The target is a DUF1902 domain-containing protein from the Burkholderia cepacia complex.

Target sequence: MSKVKVLALWDADAGVFSARSDDVRGFNVEAETMPELIREIEDMLPEMMRENGMEVGSGVDYEIDAQYHGVAHALEA

Starting minibinder sequence: HNIVFGLRAAKNPQNFIDFQGENLAEALGLDEEKAREVFKKVFEEFEKGDEEAMRKLLKEFLKEQGVEKDFDIDVKVEERRGKLVSIIVLR

Structure prediction before any mutation:
């Protein structure tokens, strides 16, 4: 079984990573940190897969591709 | 088969509303703006934990949109790690 691909995007206005997957329709979670996001994914992904008619087996191999965009501001001298 | 929507307590509910509204509209060939409007109401009831209100909003919306299939709408709201979660299934 191929790994489930999870895309995580940093939403600077909300201060969270927002995660979804083209493999698992309707799956969407968010969290302020990557450890919290991993917990949210592991909490919901198997059940969402099952409801989508996907086989879960004893567990789900997944991977996260995360994108973060920010500005490192120069200090005034 | 099933059309599934995951909801979770969120700092930015609008991202969930937009995502799931687009998801519903794409799945059933419906107007995106109206689908987002119903999910805004569904999310408001989700924050209250009102499963029956969520189910009725979706059922009435589908009827209003002329959706022929009579979906069995399963809504469950749980609290996990101090946050509300819901998985909504149209069967």
């Amino acid at each position: 079984m191929s790994k489930v691909k999870v895309l995580a995007l940093w939403d600077a206005d909300a201060g969270v990573f927002s995660a979804r997957s083209d493999d698992v329709r309707g799956f969407n979670v968010e969290a302020e940190t990557m450890p919290e996001l991993i917990r949210e994914i592991e909490d919901m992904l198997p059940e969402m897969m099952r409801e989508n008619g996907m086989e879960v087996g004893s567990g789900v191999d997944y991977e996260i591709d995360a994108q973060y965009h920010g500005v490192a501001h120069a200090l005034e001298a | 088969h099933n059309i599934v929507f995951g909801l979770r307590a969120a700092k930015n509910p609008q991202n969930f509303i937009d995502f799931q509204g687009e998801n519903l509209a794409e799945a059933l060939g419906l107007d995106e703006e109206k689908a987002r409007e119903v999910f805004k109401k569904v999310f408001e009831e989700f924050e209250k934990g009102d499963e029956e209100a969520m189910r009725k909003l979706l059922k009435e919306f589908l009827k209003e949109q002329g959706v022929e299939k009579d979906f069995d709408i399963d809504v469950k709201v749980e609290e996990r790690r101090g946050k509300l979660v819901s998985i909504i299934v149209l069967r």

All structures and effects on binding described here are predicted by computation, not measured.

## Mutant 1

G6S+E78R+V85Y is predicted to bind better than the starting design. In the binder's first strand, serine keeps glycine's backbone pairing with target G26, adds hydrogen bonds to the backbone of target G26 and N28, and rests against target M48. In the second strand, reversing the charge at position 78 creates a salt bridge to target E47. In the third, tyrosine covers target M44 as valine did. Their contributions cannot be separated, and all three changes carry forward in the reference, the best design so far.

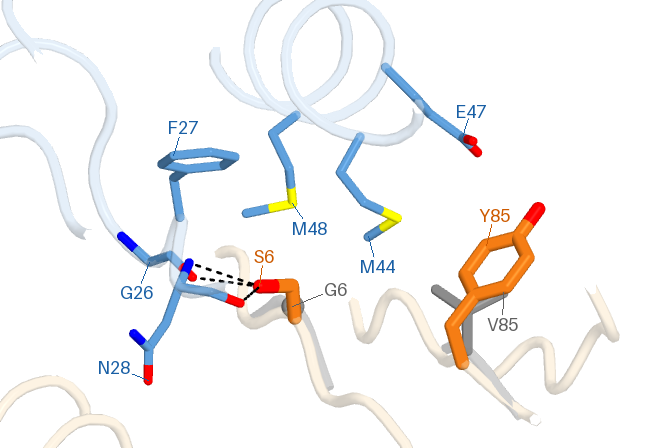
G6S and V85Y near target G26, N28, M44 and M48, with old side chains gray, new ones orange and target residues blue. The close-ups each come from a single predicted structure, whose polar contacts are dashed; the discussion ignores those that don't recur across predictions.

## Mutant 2

With F16M+R80H+I87N, predicted affinity falls sharply. Binder I87 lies against target M44, E47 and M48, whereas asparagine only hydrogen-bonds to that glutamate. In the binder's first helix, methionine gives up most of F16's contact with target N28, V29 and E30. Histidine still reaches target D43. Lost nonpolar packing is a plausible cause.

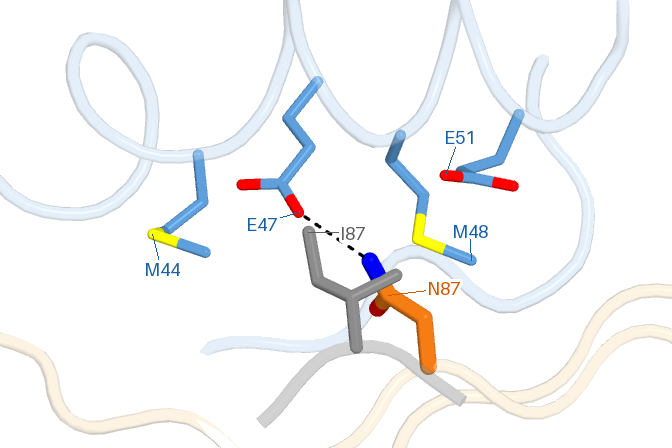
I87N beside target M44, E47 and M48.

## Mutant 3

N15H+F16L+Y85L is strongly disfavored by the calculation. Histidine loses the hydrogen bond from binder N15 to target D11, and L16 retains only target N28 among phenylalanine's partners. Binder L85 still meets target M44. The helix seems less well seated, although no single change can be blamed.

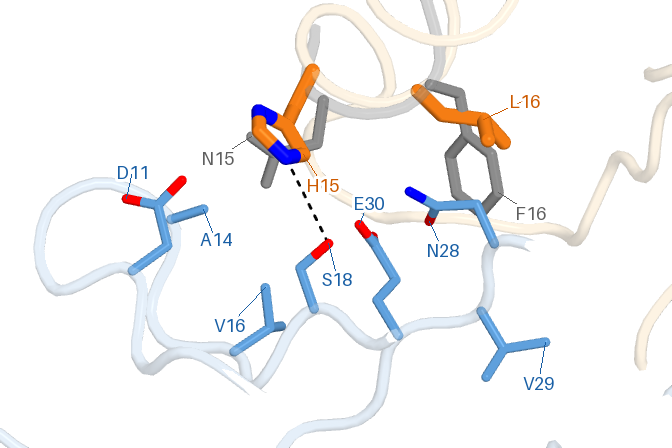
N15H and F16L near target D11, N28, V29 and E30.

## Mutant 4

R80Y+I87Y+R91K is predicted to bind far worse. In the reference, binder R80 contacts target D43, binder I87 covers target M44 and M48, and binder R91 pairs with target E51. The mutant cannot be placed reliably on the target, so there are no new contacts to explain the result.

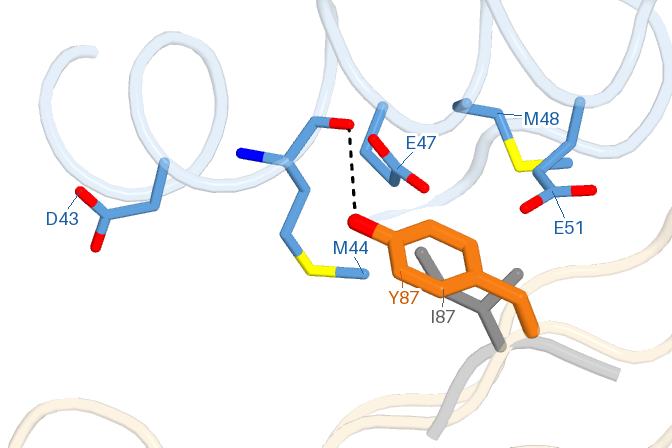
I87Y with target M44, E47, M48 and E51.

## Mutant 5

Predicted affinity rises with F16L+N23E. Binder N23 only grazes target G26, while glutamate forms a salt bridge with target R25. Leucine again keeps only target N28, and binder R8 now hydrogen-bonds to that asparagine, leaving target E40. Since F16L also appears in mutant 3, it is evidently tolerated in some combinations, and the new charge pair may supply the gain. Both changes enter the reference.

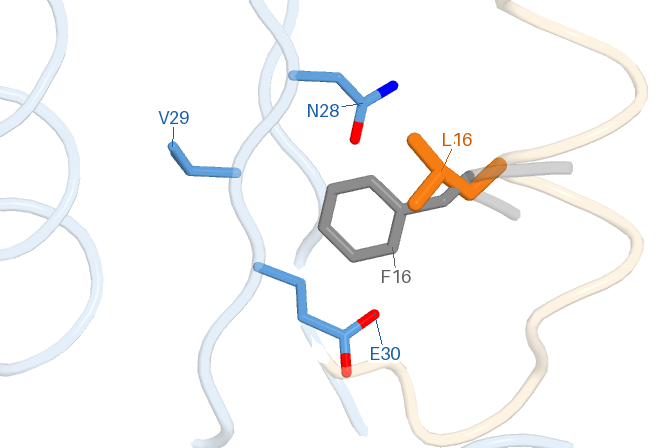
F16L beside target N28, V29 and E30.

## Mutant 6

K11N+A27E+I87M is predicted to be very harmful. The binder's loop residue K11 touches target V16, makes a backbone hydrogen bond to target E30 and pairs with target E32; the shorter, neutral asparagine scarcely reaches them. Methionine at 87 trades target M44 for E51. A new salt bridge from binder E27 to target R25 apparently cannot compensate.

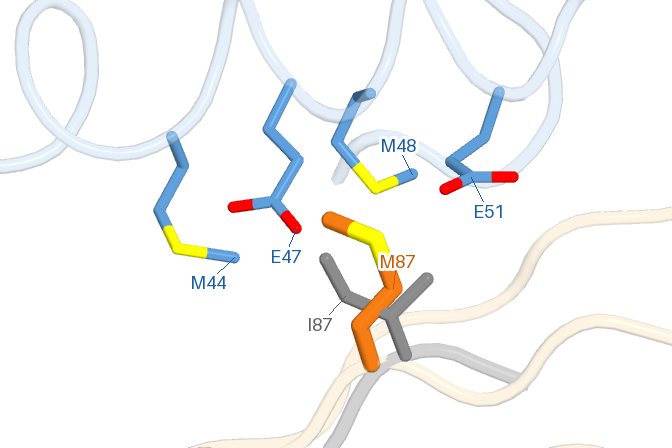
I87M beside target M44, E47, M48 and E51.

## Mutant 7

R8E+N15H is disfavored by the calculation. Binder R8 hydrogen-bonds to target N28 and pairs with target E30. Glutamate reaches the latter's backbone but forfeits those interactions and sits near target E40, where like charges probably repel. Histidine at 15 preserves the hydrogen bond to target D11 this time, which points tentatively to position 8.

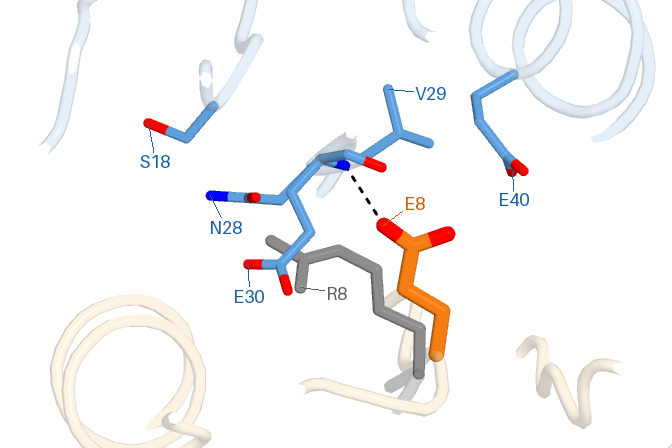
R8E among target N28, V29, E30 and E40.

## Mutant 8

Predicted affinity falls steeply with I3T+S6A+I87F. Position 3 has little target contact to lose. Alanine lacks serine's hydroxyl and loses the hydrogen bond to target G26, though its backbone bonds to target N28. Phenylalanine keeps all of isoleucine's partners and adds target E51, so any penalty at 87 may concern shape rather than coverage.

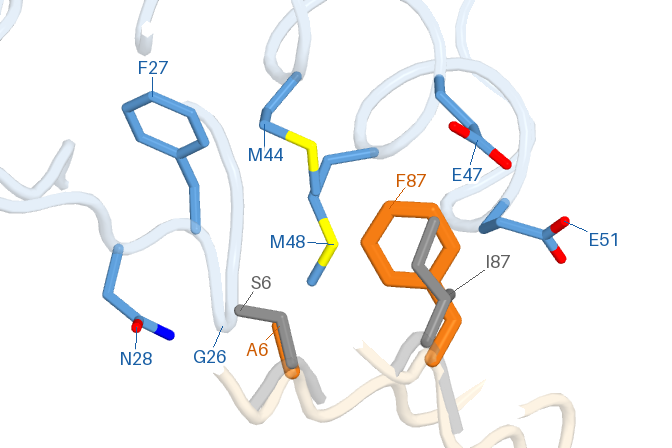
I87F and S6A near target G26, N28, M44 and M48.

## Mutant 9

R8K+R81H+Y85F is predicted to bind much worse. Lysine keeps the charge at position 8 but leaves target N28, V29 and E30 for E40. Histidine loses the salt bridges from binder R81 to target E40 and D43, while phenylalanine stays on target M44. Losing either arginine's interactions could account for the decline.

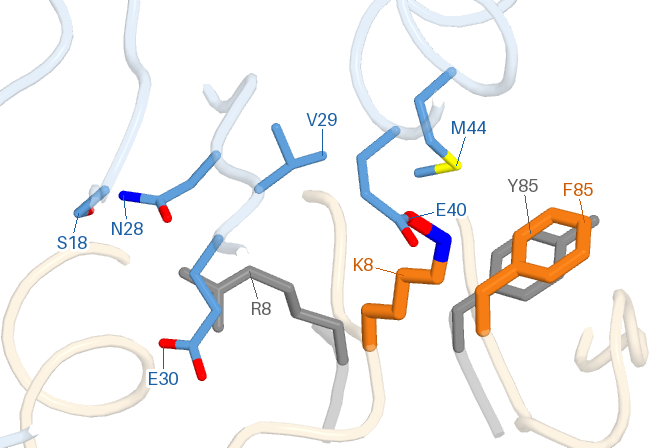
R8K and Y85F near target N28, E30, E40 and M44.

## Mutant 10

R81Q+I87L is predicted to be harmful. Neutral glutamine cannot replace arginine's salt bridges to target E40 and D43. Leucine, though an isomer of isoleucine, retains only target E47 and loses target M44 and M48. Where the side chain branches may therefore matter as well as how hydrophobic it is.

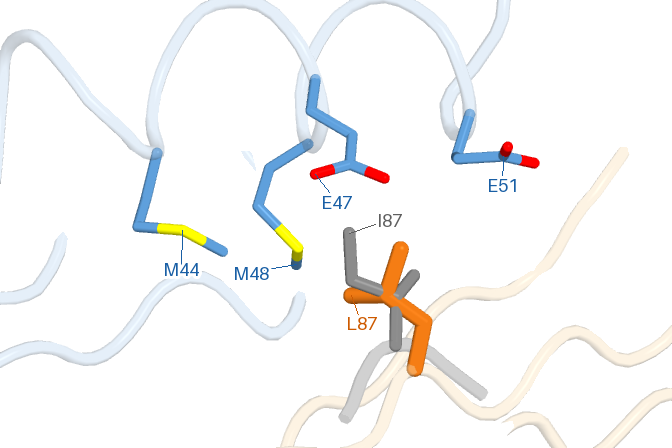
I87L beside target M44, E47 and M48.

## Mutant 11

The calculation strongly disfavors I3V+F5M+K11T. Binder positions 3 and 5 have at most marginal target contact before and after, whereas threonine loses all of lysine's hold on target V16, E30 and E32. As in mutant 6, releasing this loop is a likely cost, though effects within the binder remain possible.

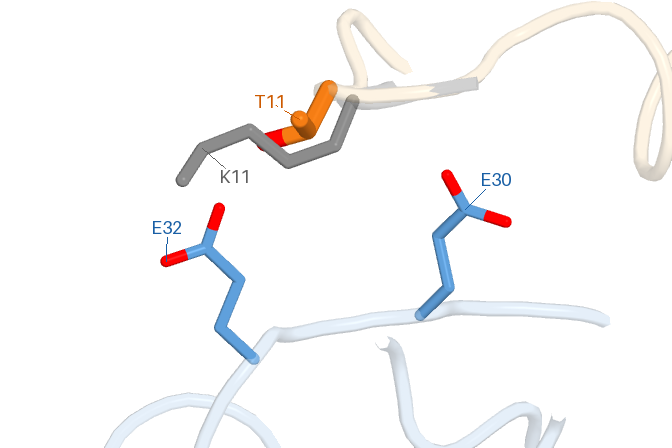
K11T near target E30 and E32, with the old binder superimposed on the new pose.

## Mutant 12

R8A+N12H+L16K brings a large fall in predicted affinity. Alanine is too short to reach target N28, V29 and E30 as arginine does, and binder K11 loses contacts too. Histidine adds a hydrogen bond to the backbone of target A14, and the new lysine bonds to target N28, but these additions seem insufficient.

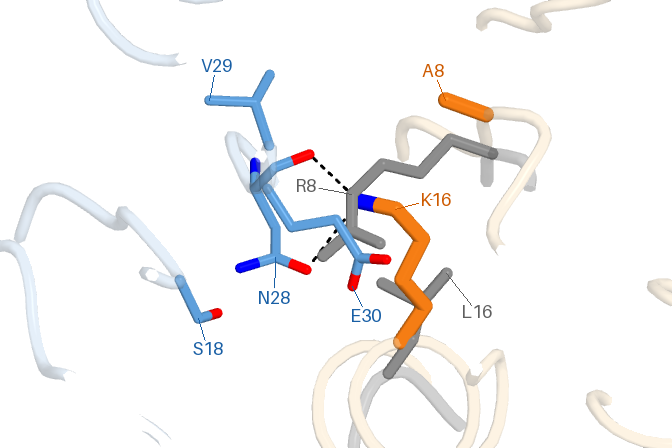
R8A and L16K near target N28, V29 and E30.

## Mutant 13

K11P+E26Y+I87R is predicted to bind far worse. Proline, with neither a backbone NH nor a charge, loses the hydrogen bond to target E30 and the salt bridge to target E32. Position 26 still only brushes target R25. Arginine pairs with target E47 and E51 but abandons target M44 and M48, probably a poor exchange.

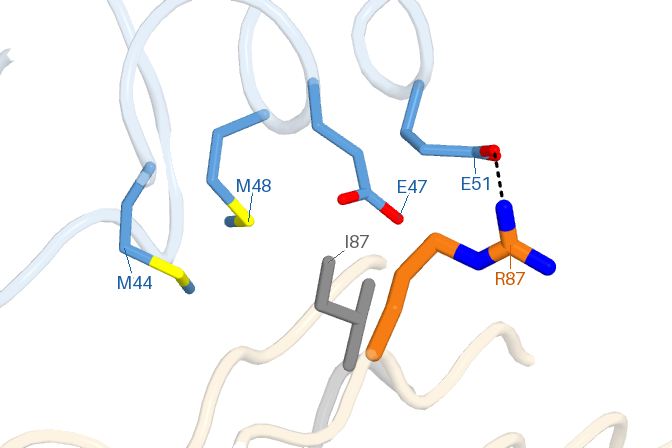
I87R beside target M44, E47, M48 and E51.

## Mutant 14

For F19Y+Q20D+R80A, predicted affinity falls a long way. Tyrosine preserves phenylalanine's contacts with target R20, G26 and N28. The shorter aspartate loses glutamine's hydrogen bond to the backbone of target G26, and alanine removes salt bridges to target E40 and D43. Binder R8 also leaves target N28, so the cost may be shared.

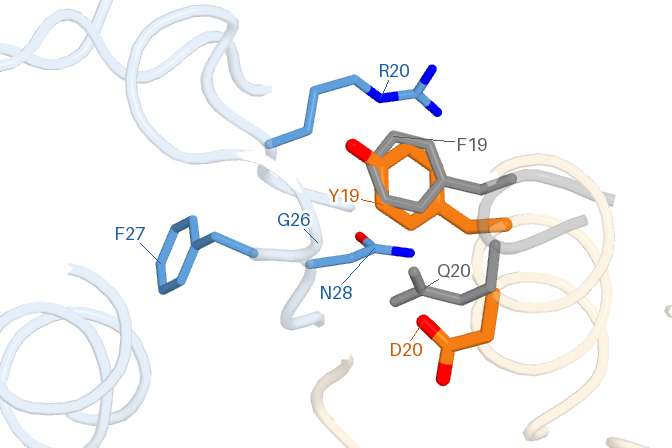
F19Y and Q20D near target R20, G26 and N28.

## Mutant 15

F5I+Q20H is heavily disfavored by the calculation. Position 5 remains at the fringe of the interface. Histidine lies against target G26 without glutamine's hydrogen bond, and binder R8 again lets go of target N28. Together with mutant 14, this suggests that binder Q20 helps seat the helix, although neither mutant isolates it.

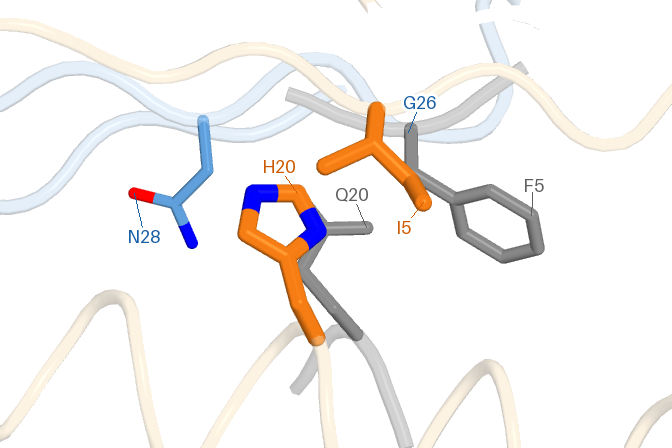
Q20H and F5I near target G26 and N28.

## Mutant 16

A10E+E26Q+R91L is predicted to bind worse. Glutamate at 10 brings a negative charge close to target E30, which alanine hardly reaches. Leucine removes the salt bridge from binder R91 to target E51, and glutamine loses a faint contact with target R25. A poorer charge match to this acidic surface is the likely reason.

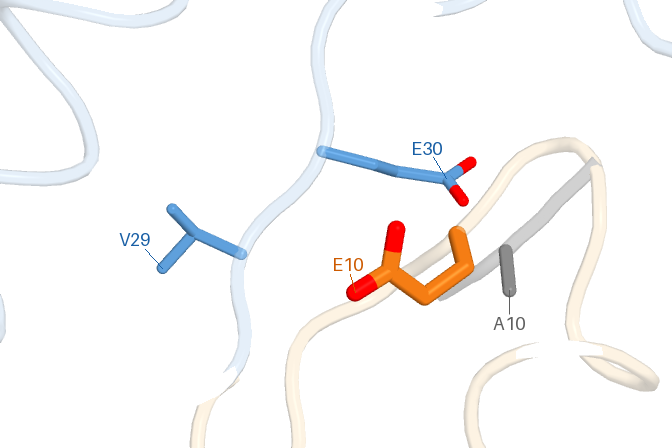
A10E beside target V29 and E30.

## Mutant 17

R8H+E23W+R80Q is favored by the calculation. Histidine stays against target N28, V29 and E30 without arginine's polar bonds. Tryptophan lies against target R25, a contact that suits an aromatic ring, while binder E26 takes over the salt bridge. Glutamine still touches target D43, though arginine's salt bridges are gone, and binder S6 regains a hydrogen bond to the backbone of target N28. Fuller engagement of target R25 may outweigh the lost charge pairs. All three changes join the reference.

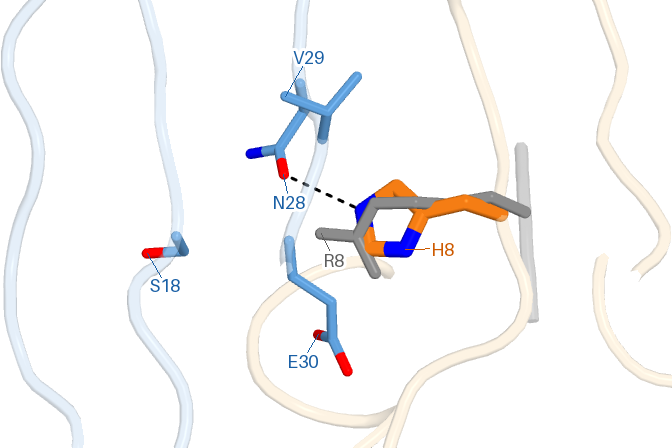
R8H beside target N28, V29 and E30.

## Mutant 18

A10H+L16M+F19M is predicted to be very harmful. Both methionines keep their predecessors' partners, target N28 for position 16 and target R20, G26 and N28 for position 19. Binder H10 gains a hydrogen bond to target E30, while binder K11 loses its own. The contacts explain little, though the disturbed loop or the missing aromatic ring may matter.

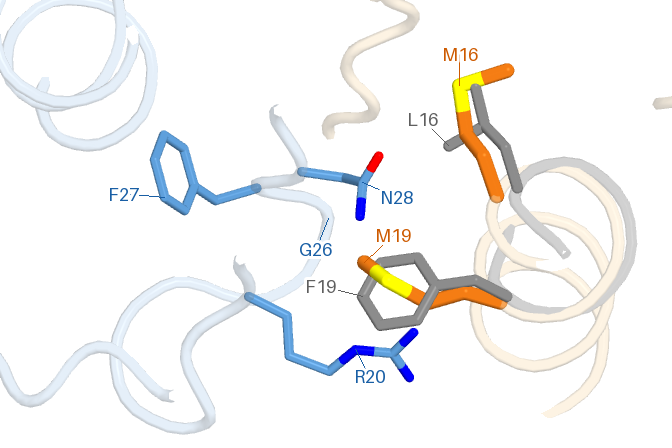
F19M and L16M near target R20, G26 and N28.

## Mutant 19

Predicted affinity drops sharply with S6M+H8M+W23Q. Methionine at 6 reaches target V29, M44 and M48 but loses serine's hydrogen bonds to the target backbone, and binder I87 slips off target M44. Position 8 retains only target V29, and glutamine merely skims target R25. Extra bulk at 6 may disrupt the strand pairing.

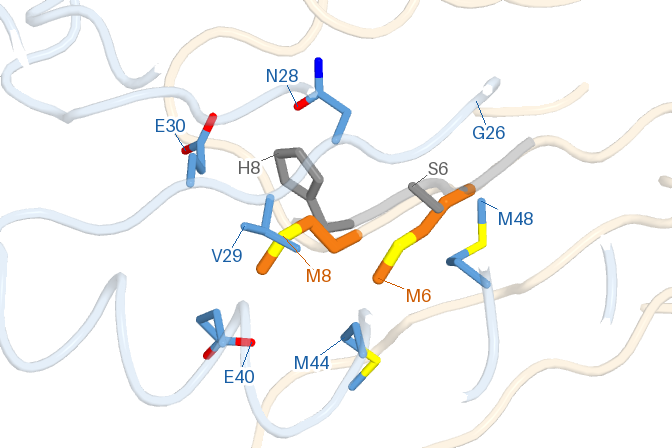
S6M and H8M near target G26, N28, V29, M44 and M48.

## The resulting design

Mutant 17 is the best design overall and is predicted to bind far better than the start, from which it differs by G6S+R8H+F16L+N23W+E78R+R80Q+V85Y.

Final sequence: HNIVFSLHAAKNPQNLIDFQGEWLAEALGLDEEKAREVFKKVFEEFEKGDEEAMRKLLKEFLKEQGVEKDFDIDVKVREQRGKLYSIIVLR

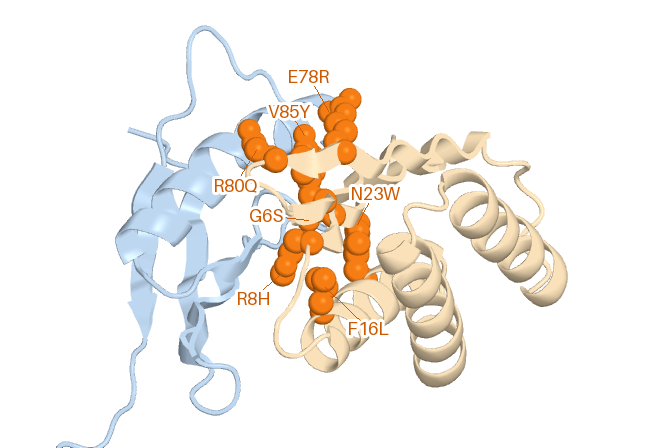
The final complex, with the target pale blue, the binder pale orange and side chains that differ from the start as orange spheres.

Because every mutant combines changes, preferences at single positions are inferences. Along target residues 26 to 32, the predictions favor a small hydrogen-bonding serine at binder position 6, a side chain at 8 that lies along the strand, as histidine or arginine can, and lysine at 11. In the binder's helix, they favor hydrogen bonds from N15 and Q20, phenylalanine at 19, and an aromatic W23 with an acidic E26 around target R25.

Against the target's helix, the predictions favor binder V4, Y85 and I87 covering the patch around target M44 and M48, bordered by binder R78, R81 and R91 pairing with acidic side chains. Position 80 can do without its charge.

The calculation argues against replacing binder I87, since every mutant that does so fares worse, even with leucine. It also argues against bulk at 6, acidic residues at 8 or 10, and giving up the interactions of binder K11, Q20 or R81.